# Antibody mutations against an ArnR1-like protein

The target is an ArnR1-like winged helix-turn-helix domain-containing protein.

Target sequence: MRRSKLEMYIDILEVLSMKGPLKLTHIMYRSNVNCNVLKDQLEFLIKNNMVEERILRREKIVYAISQRGITVLKTFREIKSVFPEEESNQLPPL

Starting antibody Fv, numbered sequentially along each chain: VH: QVHLVQSGSELKKPGASVKVSCKASGYSSNIKFVKWVRQAPGQGLEWMGWIFTAIDGGAYAQGFTGRFVFSLDTSVDTAFLEISSLKTEDTGIYYCATILYDSSSGSYHDVKIREVWGRGTLVTVSS VL: QSVLTQPPSASGTPGQSVNISCSGSSSNVGRKYVYWYQQLPGTAPKLLIYRNKYRPSGVPDRFSGSKSDTSASLAISGLRSEDEADYYCATYGSGGFYQLFGGGTKLTVL

Computed backbone of the complex, before any changes:
Amino acid sequence: MRRSKLEMYIDILEVLSMKGPLKLTHIMYRSNVNCNVLKDQLEFLIKNNMVEERILRREKIVYAISQRGITVLKTFREIKSVFPEEESNQLPPL
Amino acid sequence: QVHLVQSGSELKKPGASVKVSCKASGYSSNIKFVKWVRQAPGQGLEWMGWIFTAIDGGAYAQGFTGRFVFSLDTSVDTAFLEISSLKTEDTGIYYCATILYDSSSGSYHDVKIREVWGRGTLVTVSS
Amino acid sequence: QSVLTQPPSASGTPGQSVNISCSGSSSNVGRKYVYWYQQLPGTAPKLLIYRNKYRPSGVPDRFSGSKSDTSASLAISGLRSEDEADYYCATYGSGGFYQLFGGGTKLTVL
Repeated sequence: MRRSKLEMYIDILEVLSMKGPLKLTHIMYRSNVNCNVLKDQLEFLIKNNMVEERILRREKIVYAISQRGITVLKTFREIKSVFPEEESNQLPPL
Repeated sequence: QVHLVQSGSELKKPGASVKVSCKASGYSSNIKFVKWVRQAPGQGLEWMGWIFTAIDGGAYAQGFTGRFVFSLDTSVDTAFLEISSLKTEDTGIYYCATILYDSSSGSYHDVKIREVWGRGTLVTVSS
Repeated sequence: QSVLTQPPSASGTPGQSVNISCSGSSSNVGRKYVYWYQQLPGTAPKLLIYRNKYRPSGVPDRFSGSKSDTSASLAISGLRSEDEADYYCATYGSGGFYQLFGGGTKLTVL
């Protein structure tokens, strides 16, 4: 099923929140988003101050969640808590 | 207390555009999202998607990813639904709604919620 | 197929009890909370039941919800003429508040 633009933004923020700063290829792998789409999504998140681009030695680029990005995630998680899934009906992932 | 006031009914021809507004009235600072629901004449409720007020981006149901755009203008506490390239099958009532909740009430099973719905905006698309 | 199936109509007389069913699947009703909405003629929907069985403030306790396996039920006891409305069950999907509505049940009070 195709993810919405909003869902992709949130998934990227979740990955960076959980794993800390990551280079593009690691974000791609963990978010299951192709390179061109991910670059567009990161550009939006950086423009809106939710992700920070950091340039390391030898021009290595990593991406980190900002404080605003953390606040956005907290608000999203709060809203999701109003609609929890019932744990007893879930099966383990394959 | 919190009311969602929707714009008045619209009569449009196919191919035109319409922009439905949904203004929060009363105390509105705790509105975190707005959902949009369509109801065709004599039909049931159809979830169109929602907009998250903290980020400029909505989530759209399948079938609403093209001609339908949600937006928010926080300076006037108003959410918008814009429908472009109107078709006769777009005729129906368009509702905006939000969920209000008290997250301080204890366990998540004790979170009390209520929904606030606008009265709906009738959009009629005919030749 | 992620469809919530409701009977298209139900009826009762004042003072009776009526149940409105909502049949789903293991992927929706079976693992997600069920919500119920009342839509009085010519009005917006109103949330009647959340998370299977809880009532928002102002909803009378003659409205109750229950769920078993992949089916949910809205019970209305002490039926009144003002209960004549359309009733919808719904679930919220994971990952973004995707909402799935049932087809609705028109309740007639005779």

All structures and outcomes here are computed predictions, not experimental measurements.

## Light-chain R31→N

What does light-chain R31→N do to the starting design? The variant scores about level with it, so the start remains the current lead. Arginine forms a salt bridge with target E85 and a backbone hydrogen bond with E86. Asparagine only grazes them, suggesting that these bonds are dispensable.

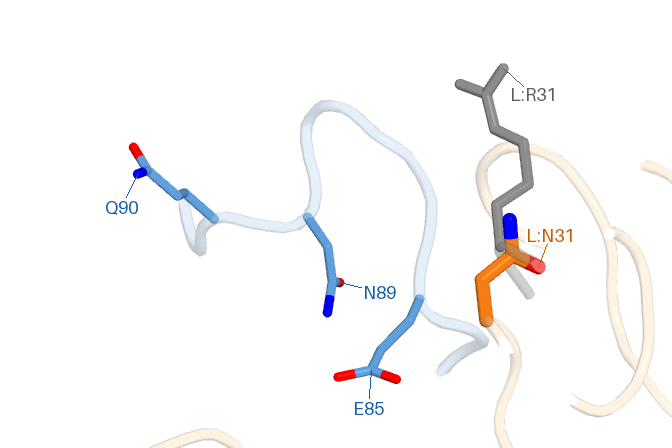
Light-chain R31→N, old side chain gray and new orange, with target E85, N89 and Q90 in blue. Only one of the repeated predictions is pictured each time, with dashes for its possible hydrogen bonds; only those that persist from model to model count as bonds in the text.

## Heavy-chain W50→D

How does heavy-chain W50→D fare? It is expected to hurt. Tryptophan rests against target L6 and F76, whereas the aspartate variant has no reliable predicted placement. A small, charged group is probably a poor cover for this hydrophobic patch.

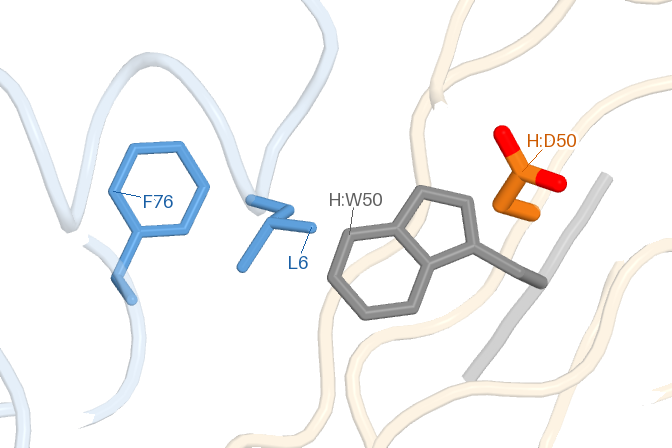
Heavy-chain W50→D with target L6 and F76.

## Heavy-chain G57→P and G58→W

What follows from heavy-chain G57→P and G58→W? The pair scores below the current lead. Both glycines skim target L6, and after their replacement the complex cannot be modelled confidently. Proline's rigidity or tryptophan's bulk may distort the loop.

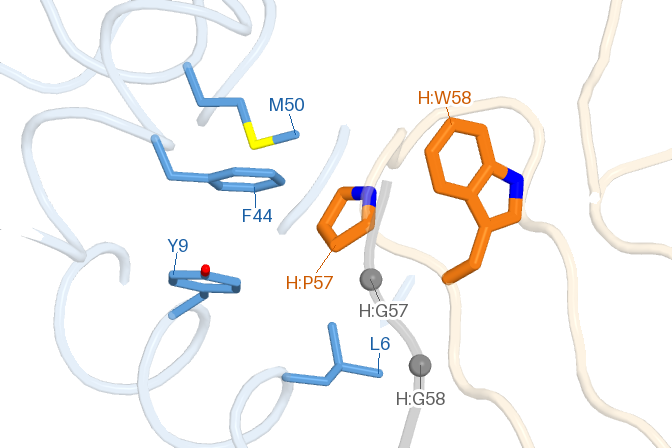
Heavy-chain G57→P and G58→W with target L6, Y9, F44 and M50.

## Heavy-chain S103→R, light-chain Y33→H and F97→Y

What if heavy-chain S103→R joins light-chain Y33→H and F97→Y? Little difference is expected, and none is kept. Serine brushes target E78, while the longer arginine hydrogen-bonds to S81. Histidine preserves tyrosine's contacts with target P84 and E86. The ring at light-chain 97 keeps target F76 but trades I79 and K80 for L6 and E7.

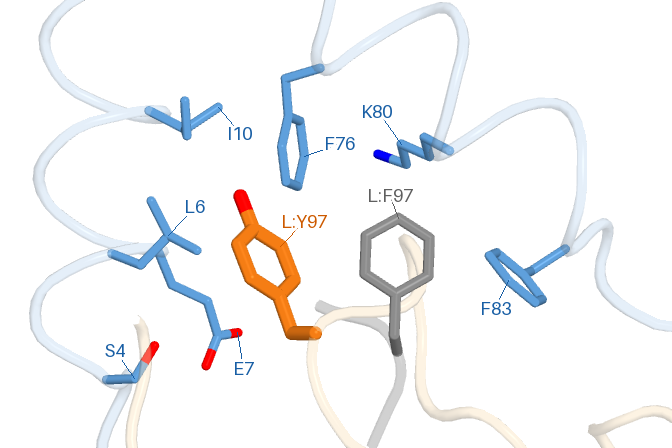
Light-chain F97→Y with target L6, E7, F76 and K80.

## Heavy-chain I55→M and D56→V

Where do heavy-chain I55→M and D56→V leave the design? It roughly ties with the current lead, which stays. Methionine retains isoleucine's contacts with target Y9 and M50, exchanging F44 for L6 and V72. Valine, like the aspartate before it, hardly reaches the target. The patch seems to accept either hydrophobic side chain at heavy-chain 55.

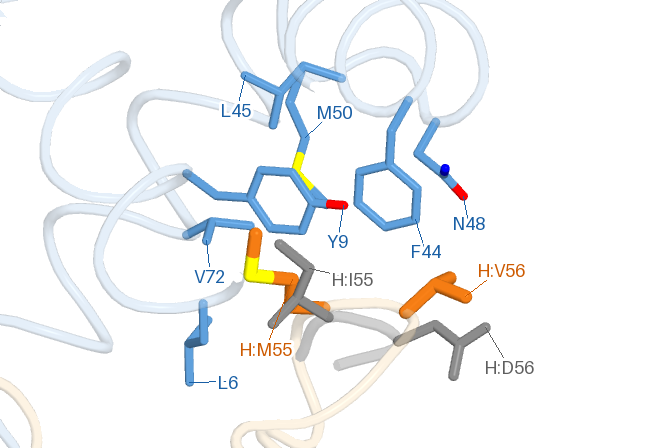
Heavy-chain I55→M and D56→V with target L6, Y9, F44, M50 and V72.

## Light-chain Y92→N

What is the effect of light-chain Y92→N? This variant scores below the current lead. Tyrosine lies against target F83, and with asparagine the antibody's position becomes uncertain. A short amide probably cannot replace the broad ring that meets this phenylalanine.

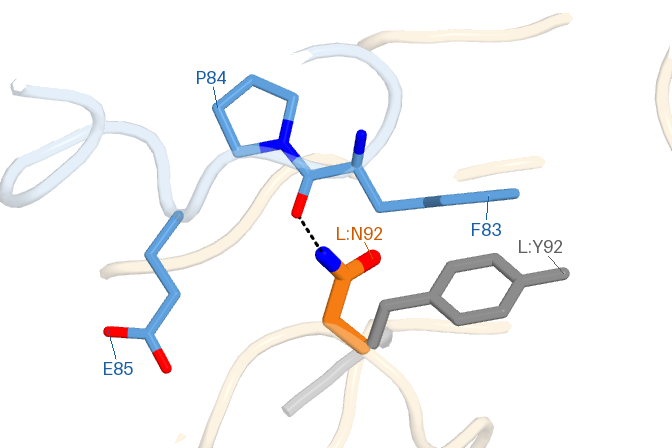
Light-chain Y92→N with target F83, P84 and E85.

## Light-chain Y33→D

How does light-chain Y33→D compare? It is expected neither to help nor to hurt, and is not adopted. Tyrosine covers target P84 and E86, while aspartate just skims P84. Light-chain N52 and K67 also lose their bonds to target E86, again suggesting that this acidic loop tolerates lost contacts.

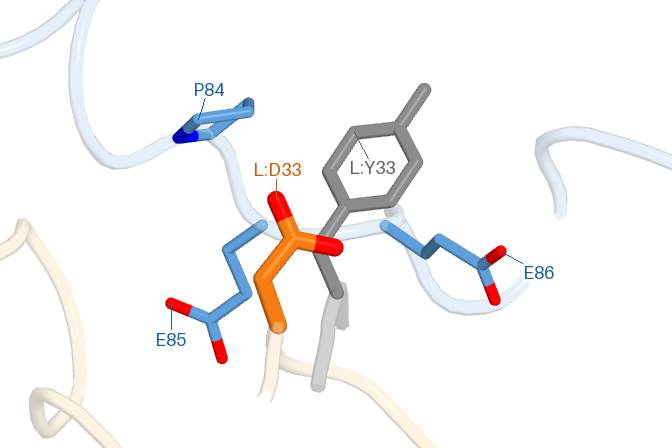
Light-chain Y33→D with target P84, E85 and E86.

## Heavy-chain A54→L and light-chain G96→I

What comes of heavy-chain A54→L with light-chain G96→I? Together they are expected to help, and the variant becomes the current lead. Leucine keeps alanine's backbone hydrogen bond to target R68 and adds packing against V72 and T75. Isoleucine reaches target I79 and F83, where glycine has no stable contact. Both plausibly bury more nonpolar surface, though their contributions cannot be separated.

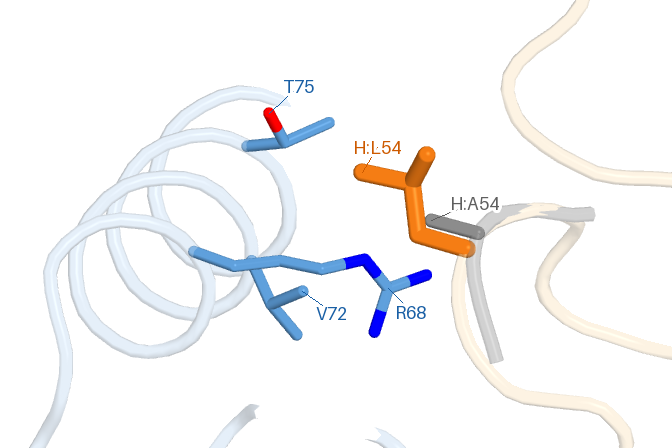
Heavy-chain A54→L with target R68, V72 and T75.

## Heavy-chain Y101→W, light-chain V29→I and F97→M

How do heavy-chain Y101→W and light-chain V29→I and F97→M fare? The variant scores above the current lead, and all three carry forward. Tryptophan keeps tyrosine's packing against target E78, I79 and V82, adding F83 and a hydrogen bond to E78. Methionine meets target I79 and F83 in place of phenylalanine's E7 and F76. Isoleucine, replacing a valine without steady contact, merely brushes target E87. Fuller enclosure of target F83 may explain the joint gain.

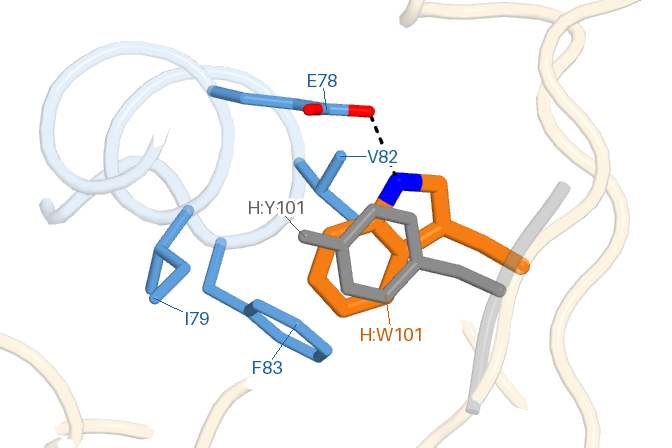
Heavy-chain Y101→W with target E78, I79, V82 and F83.

## Heavy-chain I55→V and I99→L, light-chain Y33→L

What about heavy-chain I55→V and I99→L with light-chain Y33→L? The combination is expected to hurt. Valine keeps target L6, F44 and M50 but loses Y9 and V72. Heavy-chain 99 still meets target F83, while light-chain 33 keeps target P84 and loses E87. Since light-chain 33 tolerates other replacements, an underfilled patch around the shorter valine is a plausible but unproven cause.

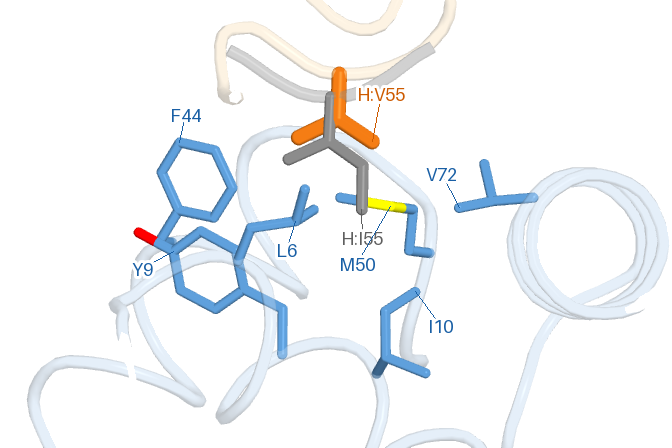
Heavy-chain I55→V with target L6, Y9, F44, M50 and V72.

## Heavy-chain G57→W, Y108→S and I113→L

Where does a variant with heavy-chain G57→W, Y108→S and I113→L land? It scores below the current lead. Tryptophan gains packing against target K5 and L6, but serine gives up tyrosine's spread across target E78, S81, V82, L91, P92 and L94, only grazing S81. Leucine keeps target F83 and loses V82. Uncovering the end of the target helix may outweigh the added contacts.

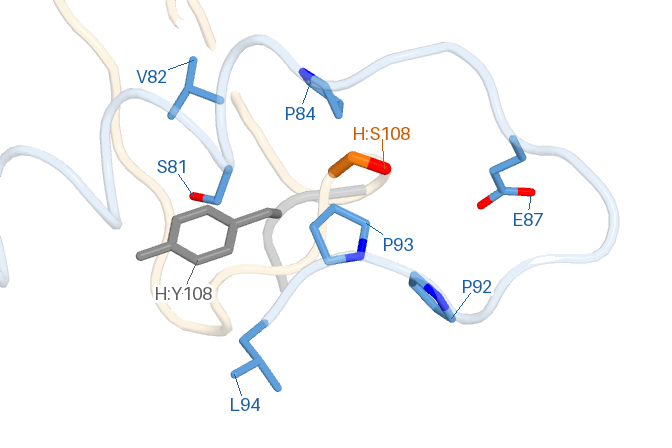
Heavy-chain Y108→S with target S81, V82, P92 and L94.

## Light-chain I96→Q

What happens with light-chain I96→Q? The mutation is expected to hurt. In the current lead, isoleucine sits against target F76 and K80, with a backbone hydrogen bond to E85. Glutamine instead hydrogen-bonds to target E7, and heavy-chain packing on target S81, V82 and F83 thins. The new polar bond apparently cannot repay the lost packing.

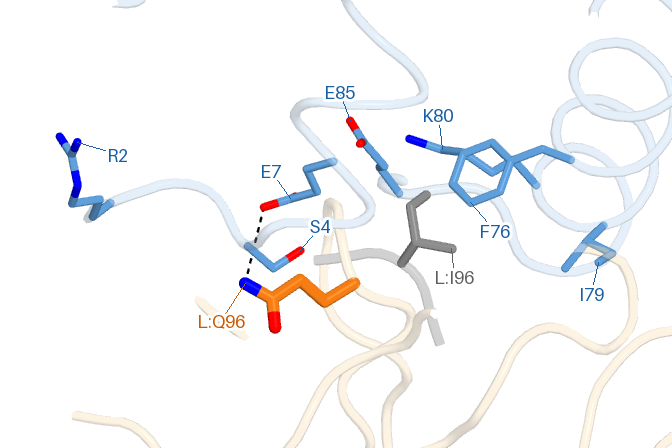
Light-chain I96→Q with target E7, F76, K80 and E85.

## Heavy-chain Y108→K and light-chain G95→D

How does the design respond to heavy-chain Y108→K and light-chain G95→D? The result scores below the current lead. Lysine replaces tyrosine's broad packing with glancing contacts at target S81 and E87. Aspartate brushes target E7 where glycine brushes E85, and the antibody shifts. Positive charge seems no substitute for the ring, even near glutamates, although the aspartate may share responsibility.

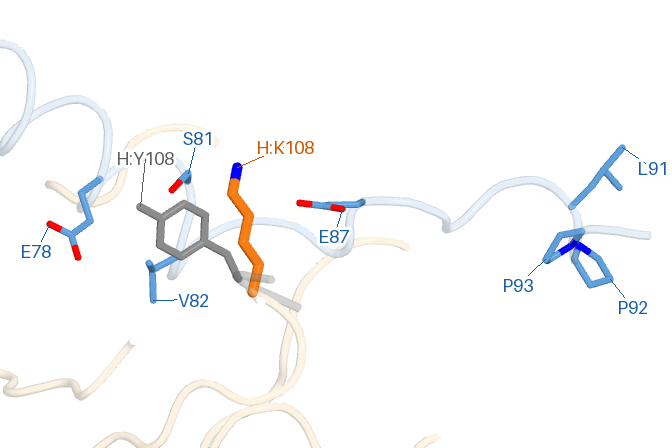
Heavy-chain Y108→K with target E78, S81, V82 and E87.

## Heavy-chain G106→E and light-chain G95→T

What do heavy-chain G106→E and light-chain G95→T bring? They are expected to hurt. The glycines lightly touch target P93 and E85, respectively; glutamate finds no steady partner, and threonine skims target E7, F76 and K80. These contacts explain little. The cost may be indirect, since heavy-chain W101 loses target F83 and heavy-chain Y108 loses target S81 and V82.

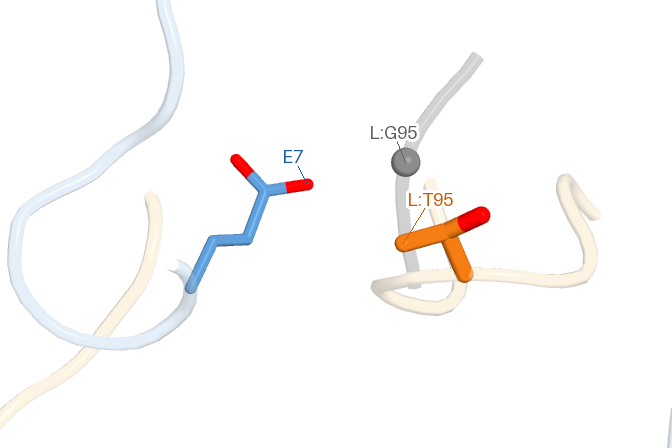
Light-chain G95→T with target E7, the old binder overlaid on the new pose.

## Heavy-chain F33→I

How does heavy-chain F33→I turn out? It scores above the current lead and takes its place. Phenylalanine touches target I79 and F83, whereas isoleucine keeps only I79. Light-chain I96 also loses its backbone hydrogen bond to target E85. The contacts do not explain the gain, though a smaller side chain might ease crowding.

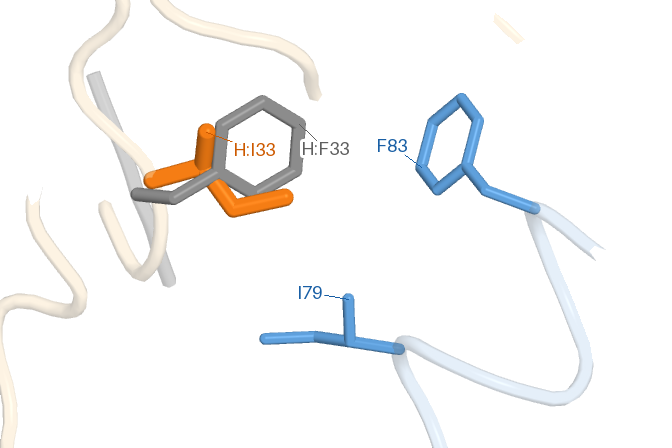
Heavy-chain F33→I with target I79 and F83.

## Heavy-chain Y108→S

What does heavy-chain Y108→S do alone? It is expected to hurt. Tyrosine hydrogen-bonds to target E78 and lies across E78, S81 and V82, while serine reaches only S81. Both carry a hydroxyl, so the ring's reach and surface probably matter, consistent with the earlier serine and lysine variants.

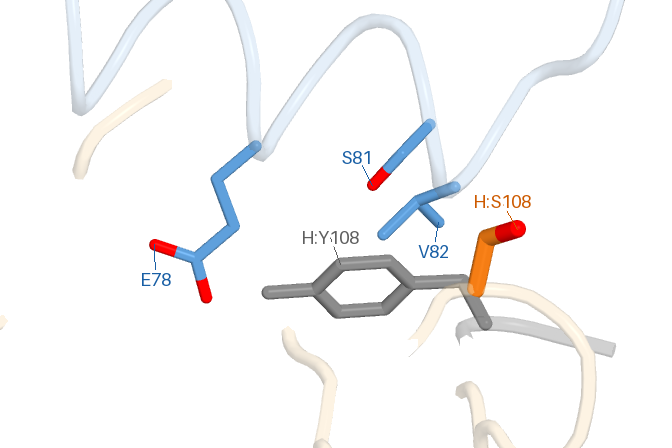
Heavy-chain Y108→S with target E78, S81 and V82.

## The resulting design and the target's preferences

The best design carries heavy-chain F33→I, A54→L and Y101→W with light-chain V29→I, G96→I and F97→M. It scores far above the start, with moderate confidence in its predicted interface.

Its sequence: VH: QVHLVQSGSELKKPGASVKVSCKASGYSSNIKIVKWVRQAPGQGLEWMGWIFTLIDGGAYAQGFTGRFVFSLDTSVDTAFLEISSLKTEDTGIYYCATILWDSSSGSYHDVKIREVWGRGTLVTVSS VL: QSVLTQPPSASGTPGQSVNISCSGSSSNIGRKYVYWYQQLPGTAPKLLIYRNKYRPSGVPDRFSGSKSDTSASLAISGLRSEDEADYYCATYGSGIMYQLFGGGTKLTVL

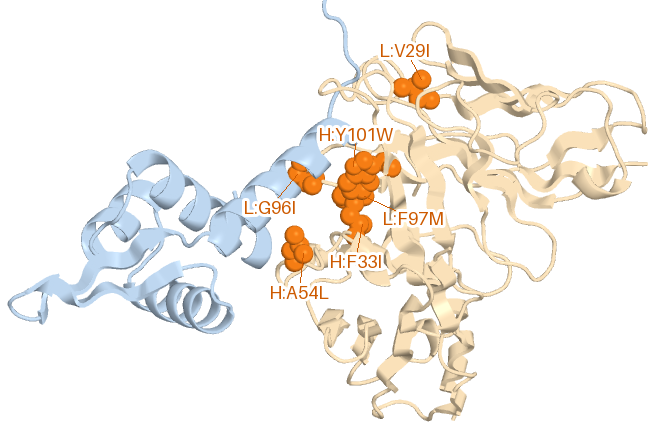
The whole final complex, target pale blue and binder pale orange, with side chains that differ from the start as orange spheres.

The predictions favor hydrophobic coverage of the target surface running through V72, F76, I79, V82 and F83, along with the neighboring L6 patch. Aromatic residues at heavy-chain 50 and 108 and light-chain 92, and isoleucines at heavy-chain 33 and light-chain 96, have support from single mutations. Heavy-chain L54 and W101 and light-chain M97 are supported only in combinations. Heavy-chain 55 appears to suit isoleucine or methionine, long enough to reach target Y9.

The predictions disfavor polar or charged replacements at the tested aromatic anchors and at light-chain 96. Less certainly, they favor keeping the glycines at heavy-chain 57, 58 and 106 and light-chain 95. Light-chain 31 and 33, facing the target's acidic loop, allow more freedom: preserving salt bridges there appears less important than a close fit over the nonpolar surface.